# Nanobody variants against a RelE/ParE family toxin

The target is a type II toxin-antitoxin system RelE/ParE family toxin from Bacillota.

Target sequence: MGYKVESTRLAGQDLDEILNYMVKELGSPSAAVDFVDEVDSCYARLAEMPEMYEPCRDIRLKALGYRRAVIKNYVMIYKVVQSISTVFILRFFYGGRDYEKLL

Starting nanobody, numbered sequentially along the chain: DVQLVESGGGLVQAGGSLRLSCAASGFYLFLYNTYWGRQAPGKGREWVSGIRGQDGSTAYASSVKGRFTISRDNAKNTLYLQMNNLKPEDTALYYCARDQLPRSPSELAYWGQGTQVTVSS

Computed backbone of the complex, before any changes:
Amino acid sequence: MGYKVESTRLAGQDLDEILNYMVKELGSPSAAVDFVDEVDSCYARLAEMPEMYEPCRDIRLKALGYRRAVIKNYVMIYKVVQSISTVFILRFFYGGRDYEKLL
Amino acid sequence: DVQLVESGGGLVQAGGSLRLSCAASGFYLFLYNTYWGRQAPGKGREWVSGIRGQDGSTAYASSVKGRFTISRDNAKNTLYLQMNNLKPEDTALYYCARDQLPRSPSELAYWGQGTQVTVSS
Repeated sequence: MGYKVESTRLAGQDLDEILNYMVKELGSPSAAVDFVDEVDSCYARLAEMPEMYEPCRDIRLKALGYRRAVIKNYVMIYKVVQSISTVFILRFFYGGRDYEKLL
Repeated sequence: DVQLVESGGGLVQAGGSLRLSCAASGFYLFLYNTYWGRQAPGKGREWVSGIRGQDGSTAYASSVKGRFTISRDNAKNTLYLQMNNLKPEDTALYYCARDQLPRSPSELAYWGQGTQVTVSS
């Protein structure tokens, strides 16, 4: 009996932008397909093991219960809400970005 | 912005055909599972047909199998529903929808406003 994985609208928008960039700007539909497959695999693992990836290091984000997973050159920020057995995917950021101050 | 805009609906007599279109913008259809659904007056939403982003495989509700065909044109980023041998019970607002990533059929994230199909007896 696993956790439900939900995506926020902002996370969906972030992911759409990343995929559109890979297809349009990088000219690599195959990179976009590969990235979707890796995100799918990550979501499947989170459904089984919601706390498998580390908490965010930033003290404020850690206190909010935010965790991070690295997927290729990107970081996915998520939160586990145990009372409803749900993982919320909050954001995707490029990994070279100082994303902690954007949260 | 993700948008799905349906067109091609109208009034048609029983036994007739219509082809619905769903123009997608803000995302590429080949990356997502996409669906047609419908809602008849006074009834809940009914899933009609879907096409999987990963491999293009299709599925149909038993009520429409053999009469409806889902397809897509990735170059035009457009989803289609060819509806043949229409029956009065097919009368409904038809809408297209996209799932959330990852590719999961359990929750739909976006849908269009719909296009009305009315089948007279």

All structures and binding outcomes here come from computational prediction, not from measurement.

## 1. L31->F

What happens when L31, in the binder's CDR1, becomes phenylalanine?

Predicted binding is greatly reduced, and the starting sequence remains the working design. Leucine rests against target L19, A32 and V33, whereas the candidate cannot be placed reliably on the target. Both side chains are hydrophobic, so the likely problem is fitting a larger, rigid ring against these helical residues.

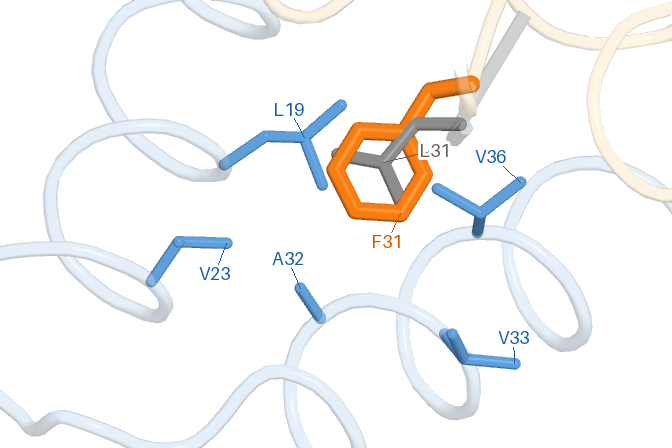
L31->F near target L19, V23, A32, V33 and V36, with the old side chain gray, the new one orange and target residues blue. Throughout, dashed lines are the polar contacts of just the one model drawn; a bond that most other predictions lack is treated as absent in the text.

## 2. Y28->M

How does methionine compare with tyrosine at position 28 of CDR1?

It makes a far poorer predicted binder and is not kept. The tyrosine lies against target N20 and V23, and with methionine no dependable binding arrangement emerges. A flexible chain probably cannot reproduce the broad, flat face that the ring offers this helix.

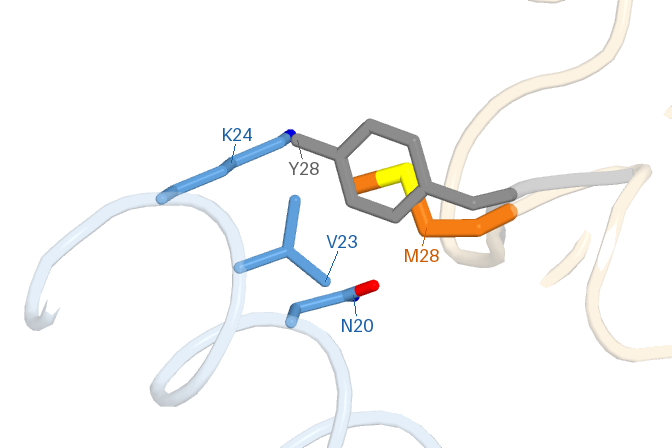
Y28->M beside target N20, V23 and K24.

## 3. Y28->L

What does leucine do at the same position?

Predicted binding again falls sharply, so the binder keeps Y28. The packing against target N20 and V23 gives way to an uncertain complex. Taken with methionine, this suggests that hydrophobicity alone is insufficient and that tyrosine's ring, its hydroxyl or both matter.

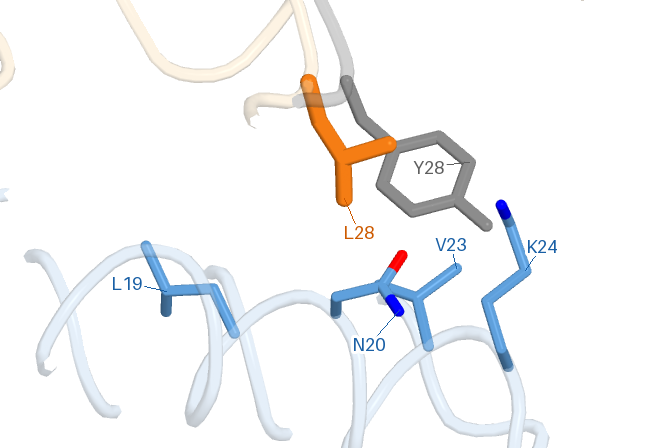
Y28->L with target L19, N20, V23 and K24.

## 4. T34->M

What follows from replacing T34 of CDR1 with methionine?

Predicted binding is improved, and T34->M enters the working design. Neither residue makes a consistent target contact. In the binder's CDR3, however, two neighbors trade partners: L101 moves from target V36 to Y43, and P102 from target Y43 to V36. Methionine may alter how the loops are supported, but the contacts do not explain the gain directly.

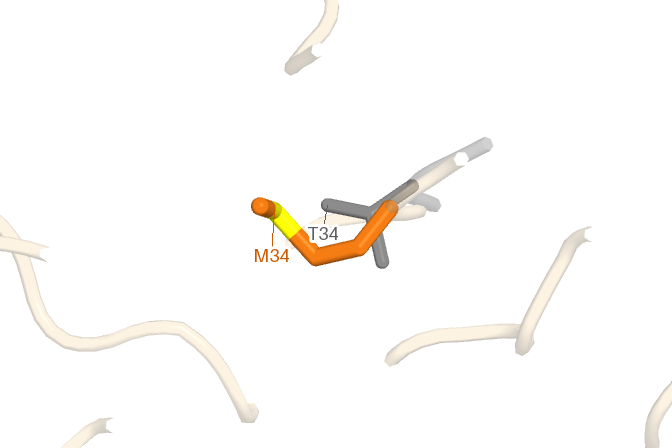
T34->M, with no target residue near enough to be drawn.

## 5. F30->I

How does the design respond to isoleucine in place of F30 in CDR1?

This candidate is a much poorer predicted binder and is dropped. Phenylalanine covers target P29 and V33, a nonpolar patch spanning one helical turn, while the isoleucine variant has no trustworthy placement. A shorter side chain that branches next to the backbone may cover the patch poorly or disturb the loop.

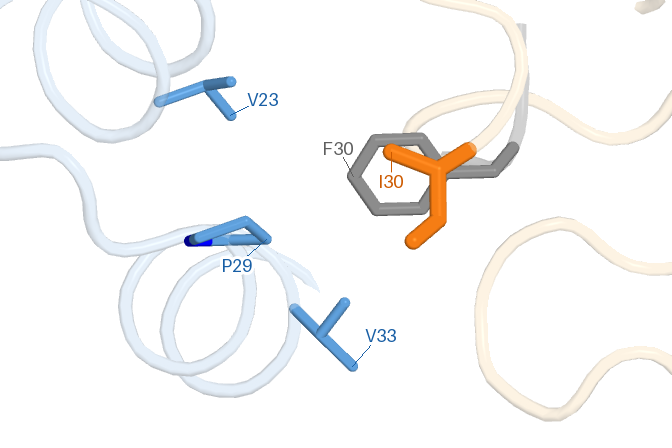
F30->I near target V23, P29 and V33.

## 6. L108->K

What is the effect of lysine at position 108 of CDR3?

Predicted binding is reduced, so L108 stays. The leucine leans on target R9, but lysine finds no lasting partner. Arginine has a nonpolar stem that can accept leucine, whereas its positive charge plausibly keeps lysine away.

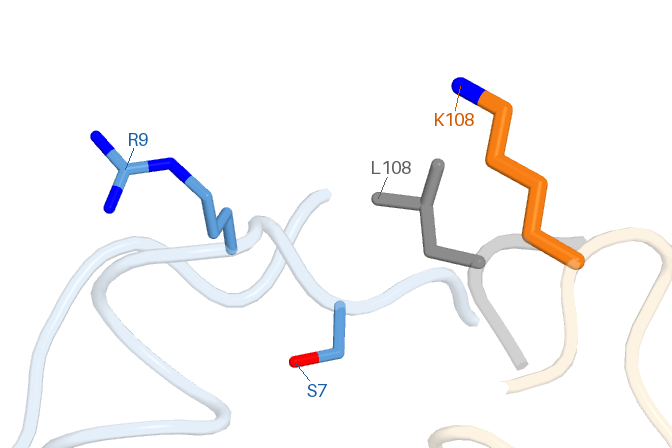
L108->K beside target S7 and R9.

## 7. Q100->L + L101->G

What happens when CDR3 takes leucine at 100 and glycine at 101?

The pair gives a better predicted binder, and both mutations are carried forward. Binder Q100 hydrogen-bonds to the backbone of target T8 and touches G12, while its replacement lies along target S7, T8 and R9. Glycine gives up the contacts of binder L101 with target S7 and Y43, and binder P102 now reaches target L19.

The new packing may outweigh the lost hydrogen bond, or glycine may let the loop settle more comfortably. Neither mutation can be credited alone.

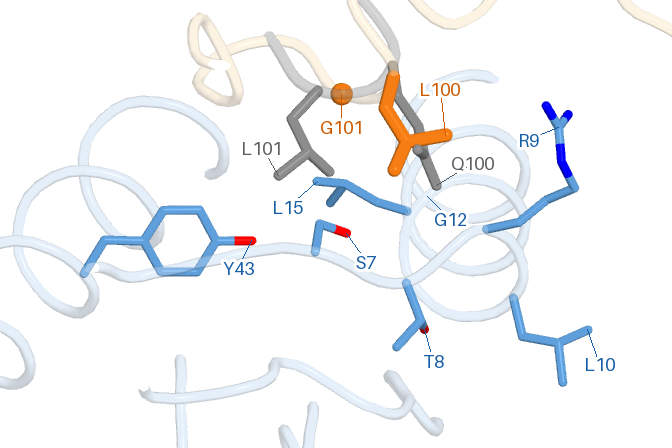
Q100->L + L101->G among target S7, T8, R9, L10, G12, L15 and Y43.

## 8. L31->F + R98->Y

How does phenylalanine at 31 in CDR1 fare alongside tyrosine at 98 in CDR3?

Predicted binding drops steeply, and neither mutation is retained. In the working design, L31 meets target L19, A32 and V33, and R98 forms a salt bridge with target D16. The candidate yields no credible complex. L31->F is damaging by itself in candidate 1, so the added cost of removing the positive charge is unclear.

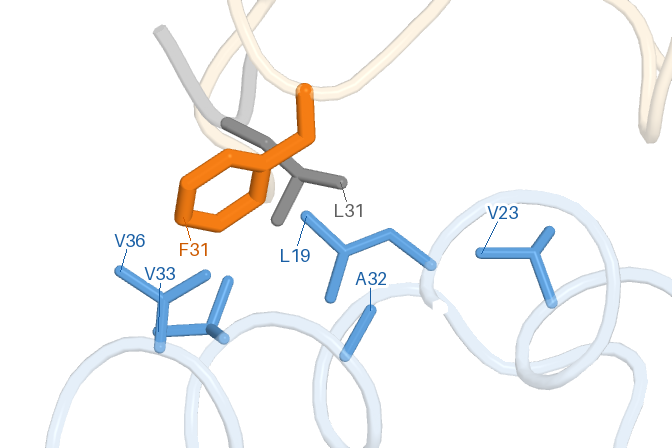
L31->F with target L19, V23, A32, V33 and V36.

## 9. D99->P

What does proline do in place of D99 in CDR3?

It improves predicted binding and joins the working design. Neither aspartate nor proline holds a contact with the target here. Nearby, binder L100 gains target G12, while binder P102 loses target L19. Proline restricts the backbone and removes a negative charge, so it may favor a loop shape that suits the target, though the contacts cannot establish this.

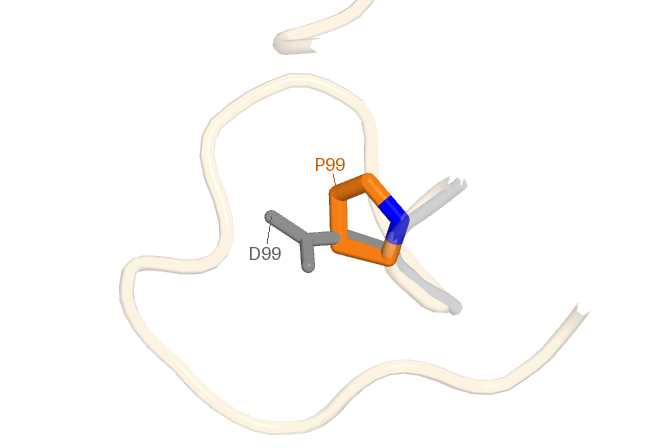
D99->P, with no target residue close enough to show.

## 10. Y28->T + R98->K

What comes of combining threonine at 28 in CDR1 with lysine at 98 in CDR3?

The result is a far poorer predicted binder, and the working design stands. Threonine only grazes target N20 and V23, where tyrosine packs, while lysine preserves the salt bridge to target D16. Binder F30 also loses target V23 and P29, and binder L100 loses target G12. Loosened CDR1 packing would fit the other Y28 replacements, but lysine may contribute too.

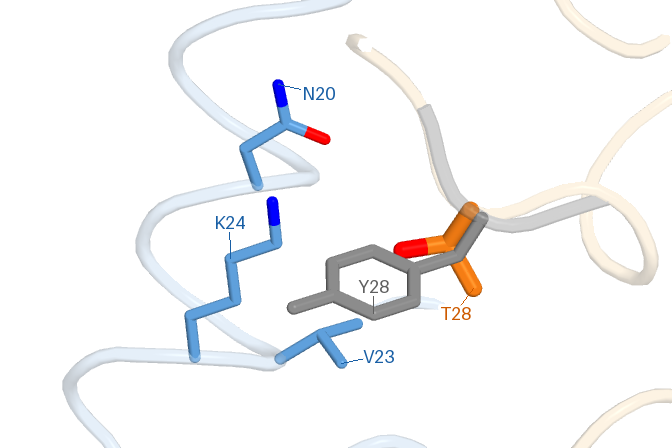
Y28->T near target N20, V23 and K24.

## 11. R98->L

How does the binder fare with leucine at 98 as its only mutation?

Predicted binding is greatly reduced, so R98 remains. Leucine cannot replace arginine's salt bridge with target D16, and the candidate's position on the target becomes uncertain. This isolates the importance of R98, probably as a charged partner for that aspartate.

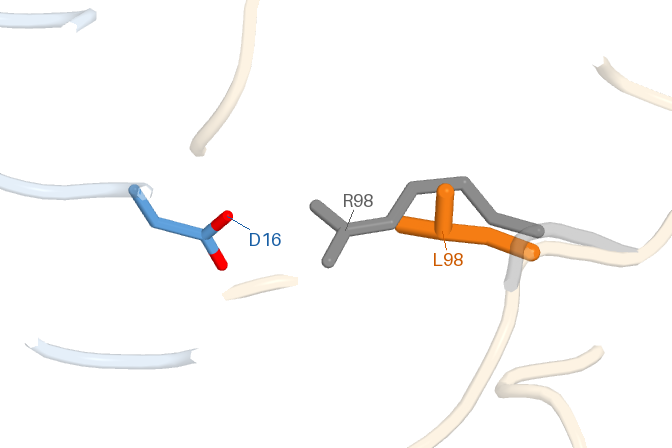
R98->L near target D16, with the variant laid onto the earlier design's pose.

## 12. P102->L

What happens when P102 in CDR3 becomes leucine?

The candidate is a poorer predicted binder and is set aside. Leucine keeps proline's contacts with target L15 and V36 and adds V39. Binder L31 and Y32 also gain target V36 and L19, respectively. However, binder F30, L100 and R103 lose their respective packing against target V23, G12 and V36. Proline's compact ring may maintain a loop shape that matters more than the added contacts.

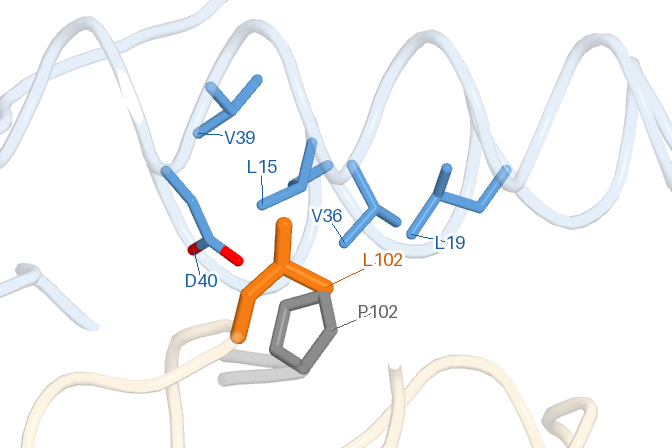
P102->L among target L15, L19, V36, V39 and D40.

## 13. L100->F

How does phenylalanine compare with leucine at position 100 of CDR3?

Predicted binding is reduced, and leucine stays. Both touch target S7 and R9, but the ring meets T8 in place of G12. Elsewhere, binder P102 gains target L19, binder S106 hydrogen-bonds to target E6, and binder F30 loses target V23. The ring may be too bulky to sit close to the helix at that glycine.

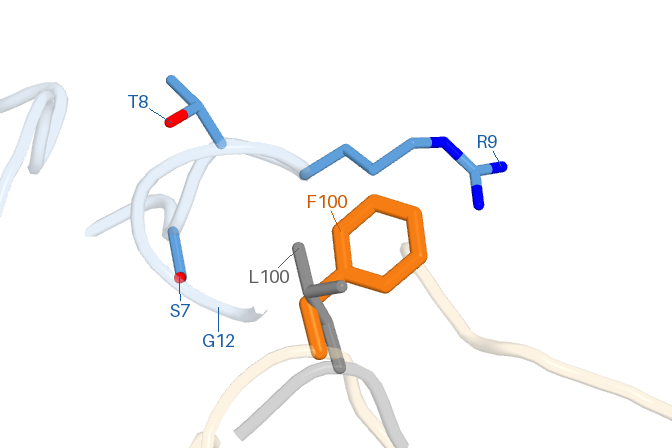
L100->F beside target S7, T8, R9 and G12.

## 14. R98->N + Y110->R

What if CDR3 carries asparagine at 98 and arginine at 110?

Predicted binding is much reduced, and the pair is discarded. Asparagine has no stable target contact, while the new arginine takes over the salt bridge to target D16, giving up tyrosine's hydrogen bond to target R9.

Binder S106 gains a hydrogen bond to target E6, and binder E107 a salt bridge to target K4. Meanwhile, binder F30 and L100 lose target V23 and G12, respectively. Supplying the charge from another position apparently does not make up for these losses.

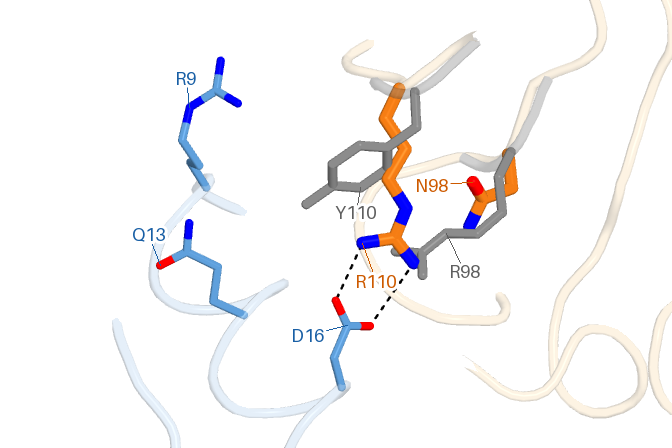
R98->N + Y110->R with target R9, Q13 and D16.

## 15. L100->I

What does isoleucine do at position 100?

Predicted binding is essentially unchanged, and the working design keeps leucine. Isoleucine retains target S7 and R9 but not G12, so that last contact seems dispensable by itself. Compared with phenylalanine, the result suggests that a medium-sized aliphatic side chain suits this site, with some freedom in its branching.

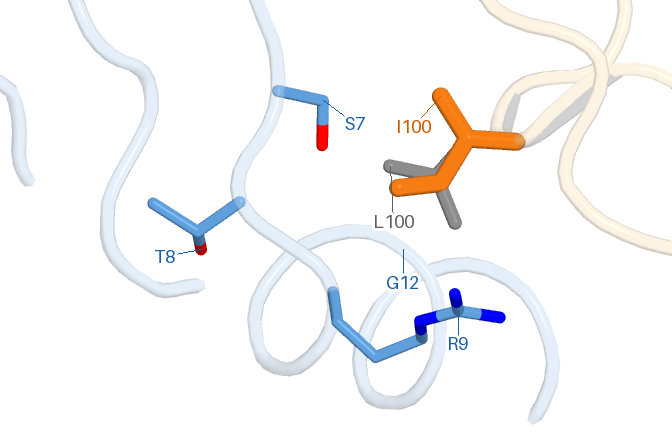
L100->I near target S7, T8, R9 and G12.

## 16. F27->Q + R103->K

How do glutamine at 27 in CDR1 and lysine at 103 in CDR3 affect the design?

Together they make a much poorer predicted binder, and neither is adopted. Binder position 27 only brushes target N20, before and after. Lysine keeps arginine's packing against target V36 and D40 but lacks its salt bridge to D37, and binder L100 loses target G12. The missing bridge may matter, as may any support that F27 gives CDR1; the two effects cannot be separated here.

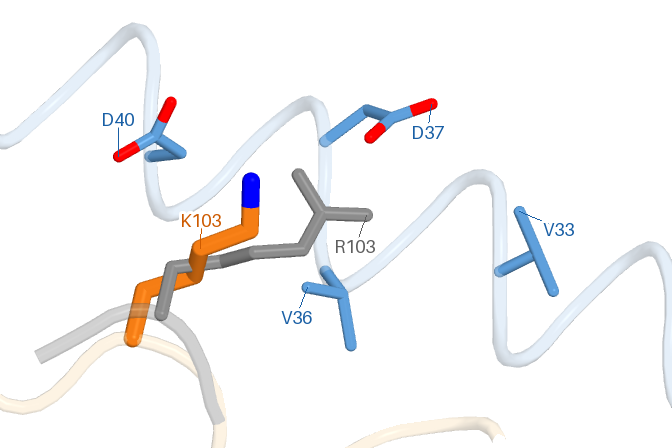
R103->K beside target V33, V36, D37 and D40.

## 17. F30->S

What is the effect of serine at position 30 of CDR1?

Predicted binding is reduced, so F30 is retained. The ring spans target V23, P29 and V33, whereas small, polar serine holds none of them. As with isoleucine, the loss suggests that this patch favors a broad hydrophobic surface. The penalty is smaller here, but the working design has changed since candidate 5, so the two replacements are not directly comparable.

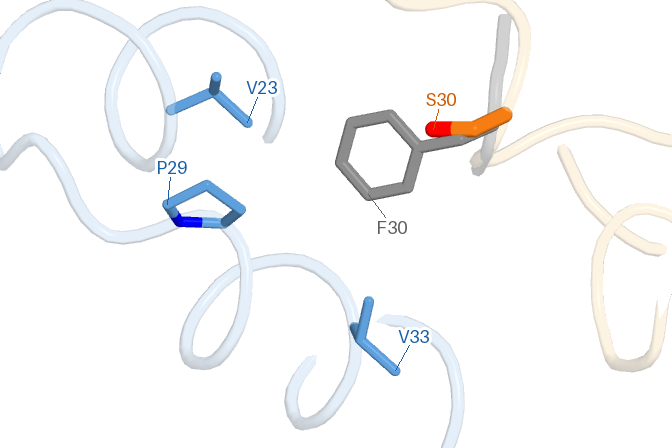
F30->S with target V23, P29 and V33.

## 18. L31->I + Y110->R

What results from isoleucine at 31 in CDR1 together with arginine at 110 in CDR3?

Predicted binding falls sharply, leaving the working design as it is. Isoleucine keeps target L19 and A32 but loses V33. Arginine replaces a hydrogen bond to target R9 with a positive charge close to that same residue. The binder shifts, and its L100 leaves target R9 and G12. Charge repulsion and poorer hydrophobic fit are both plausible causes.

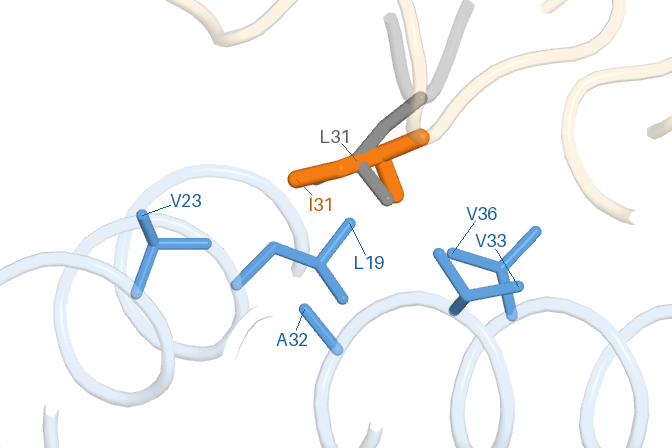
L31->I among target L19, V23, A32, V33 and V36.

## What the predictions favor

The best design of the series is candidate 9, which carries T34->M + D99->P + Q100->L + L101->G and is a far better predicted binder than the start, with a confidently modelled interface.

Final sequence: DVQLVESGGGLVQAGGSLRLSCAASGFYLFLYNMYWGRQAPGKGREWVSGIRGQDGSTAYASSVKGRFTISRDNAKNTLYLQMNNLKPEDTALYYCARPLGPRSPSELAYWGQGTQVTVSS

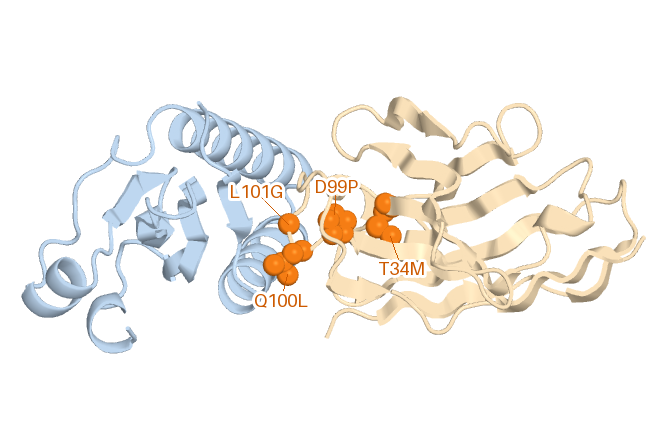
The whole final complex, with the target pale blue, the binder pale orange and side chains that differ from the start as orange spheres.

In CDR1, the predictions favor closely fitted hydrophobic side chains against the target's helices: tyrosine at 28 for target N20 and V23, phenylalanine at 30 for target V23, P29 and V33, and leucine at 31 for target L19, A32 and V33. In CDR3, they favor leucine or isoleucine at 100 against target S7 and R9, and proline at 102 against target L15 and V36. Binder M34 and P99 appear to help indirectly, while G101 is supported only in combination with L100.

Among polar contacts, the clearest preference is for binder R98 opposite target D16, which also hydrogen-bonds with binder Y32. The best design also pairs its R103 with target D37 and its Y110 with target R9, although the evidence for these comes only from double mutations.

The predictions disfavor removing the binder's rings at 28 and 30, adding rings at 31 or 100, neutralizing 98, and bringing positive charge near target R9. Extra contacts alone do not ensure better predicted binding, particularly when existing packing is lost in exchange.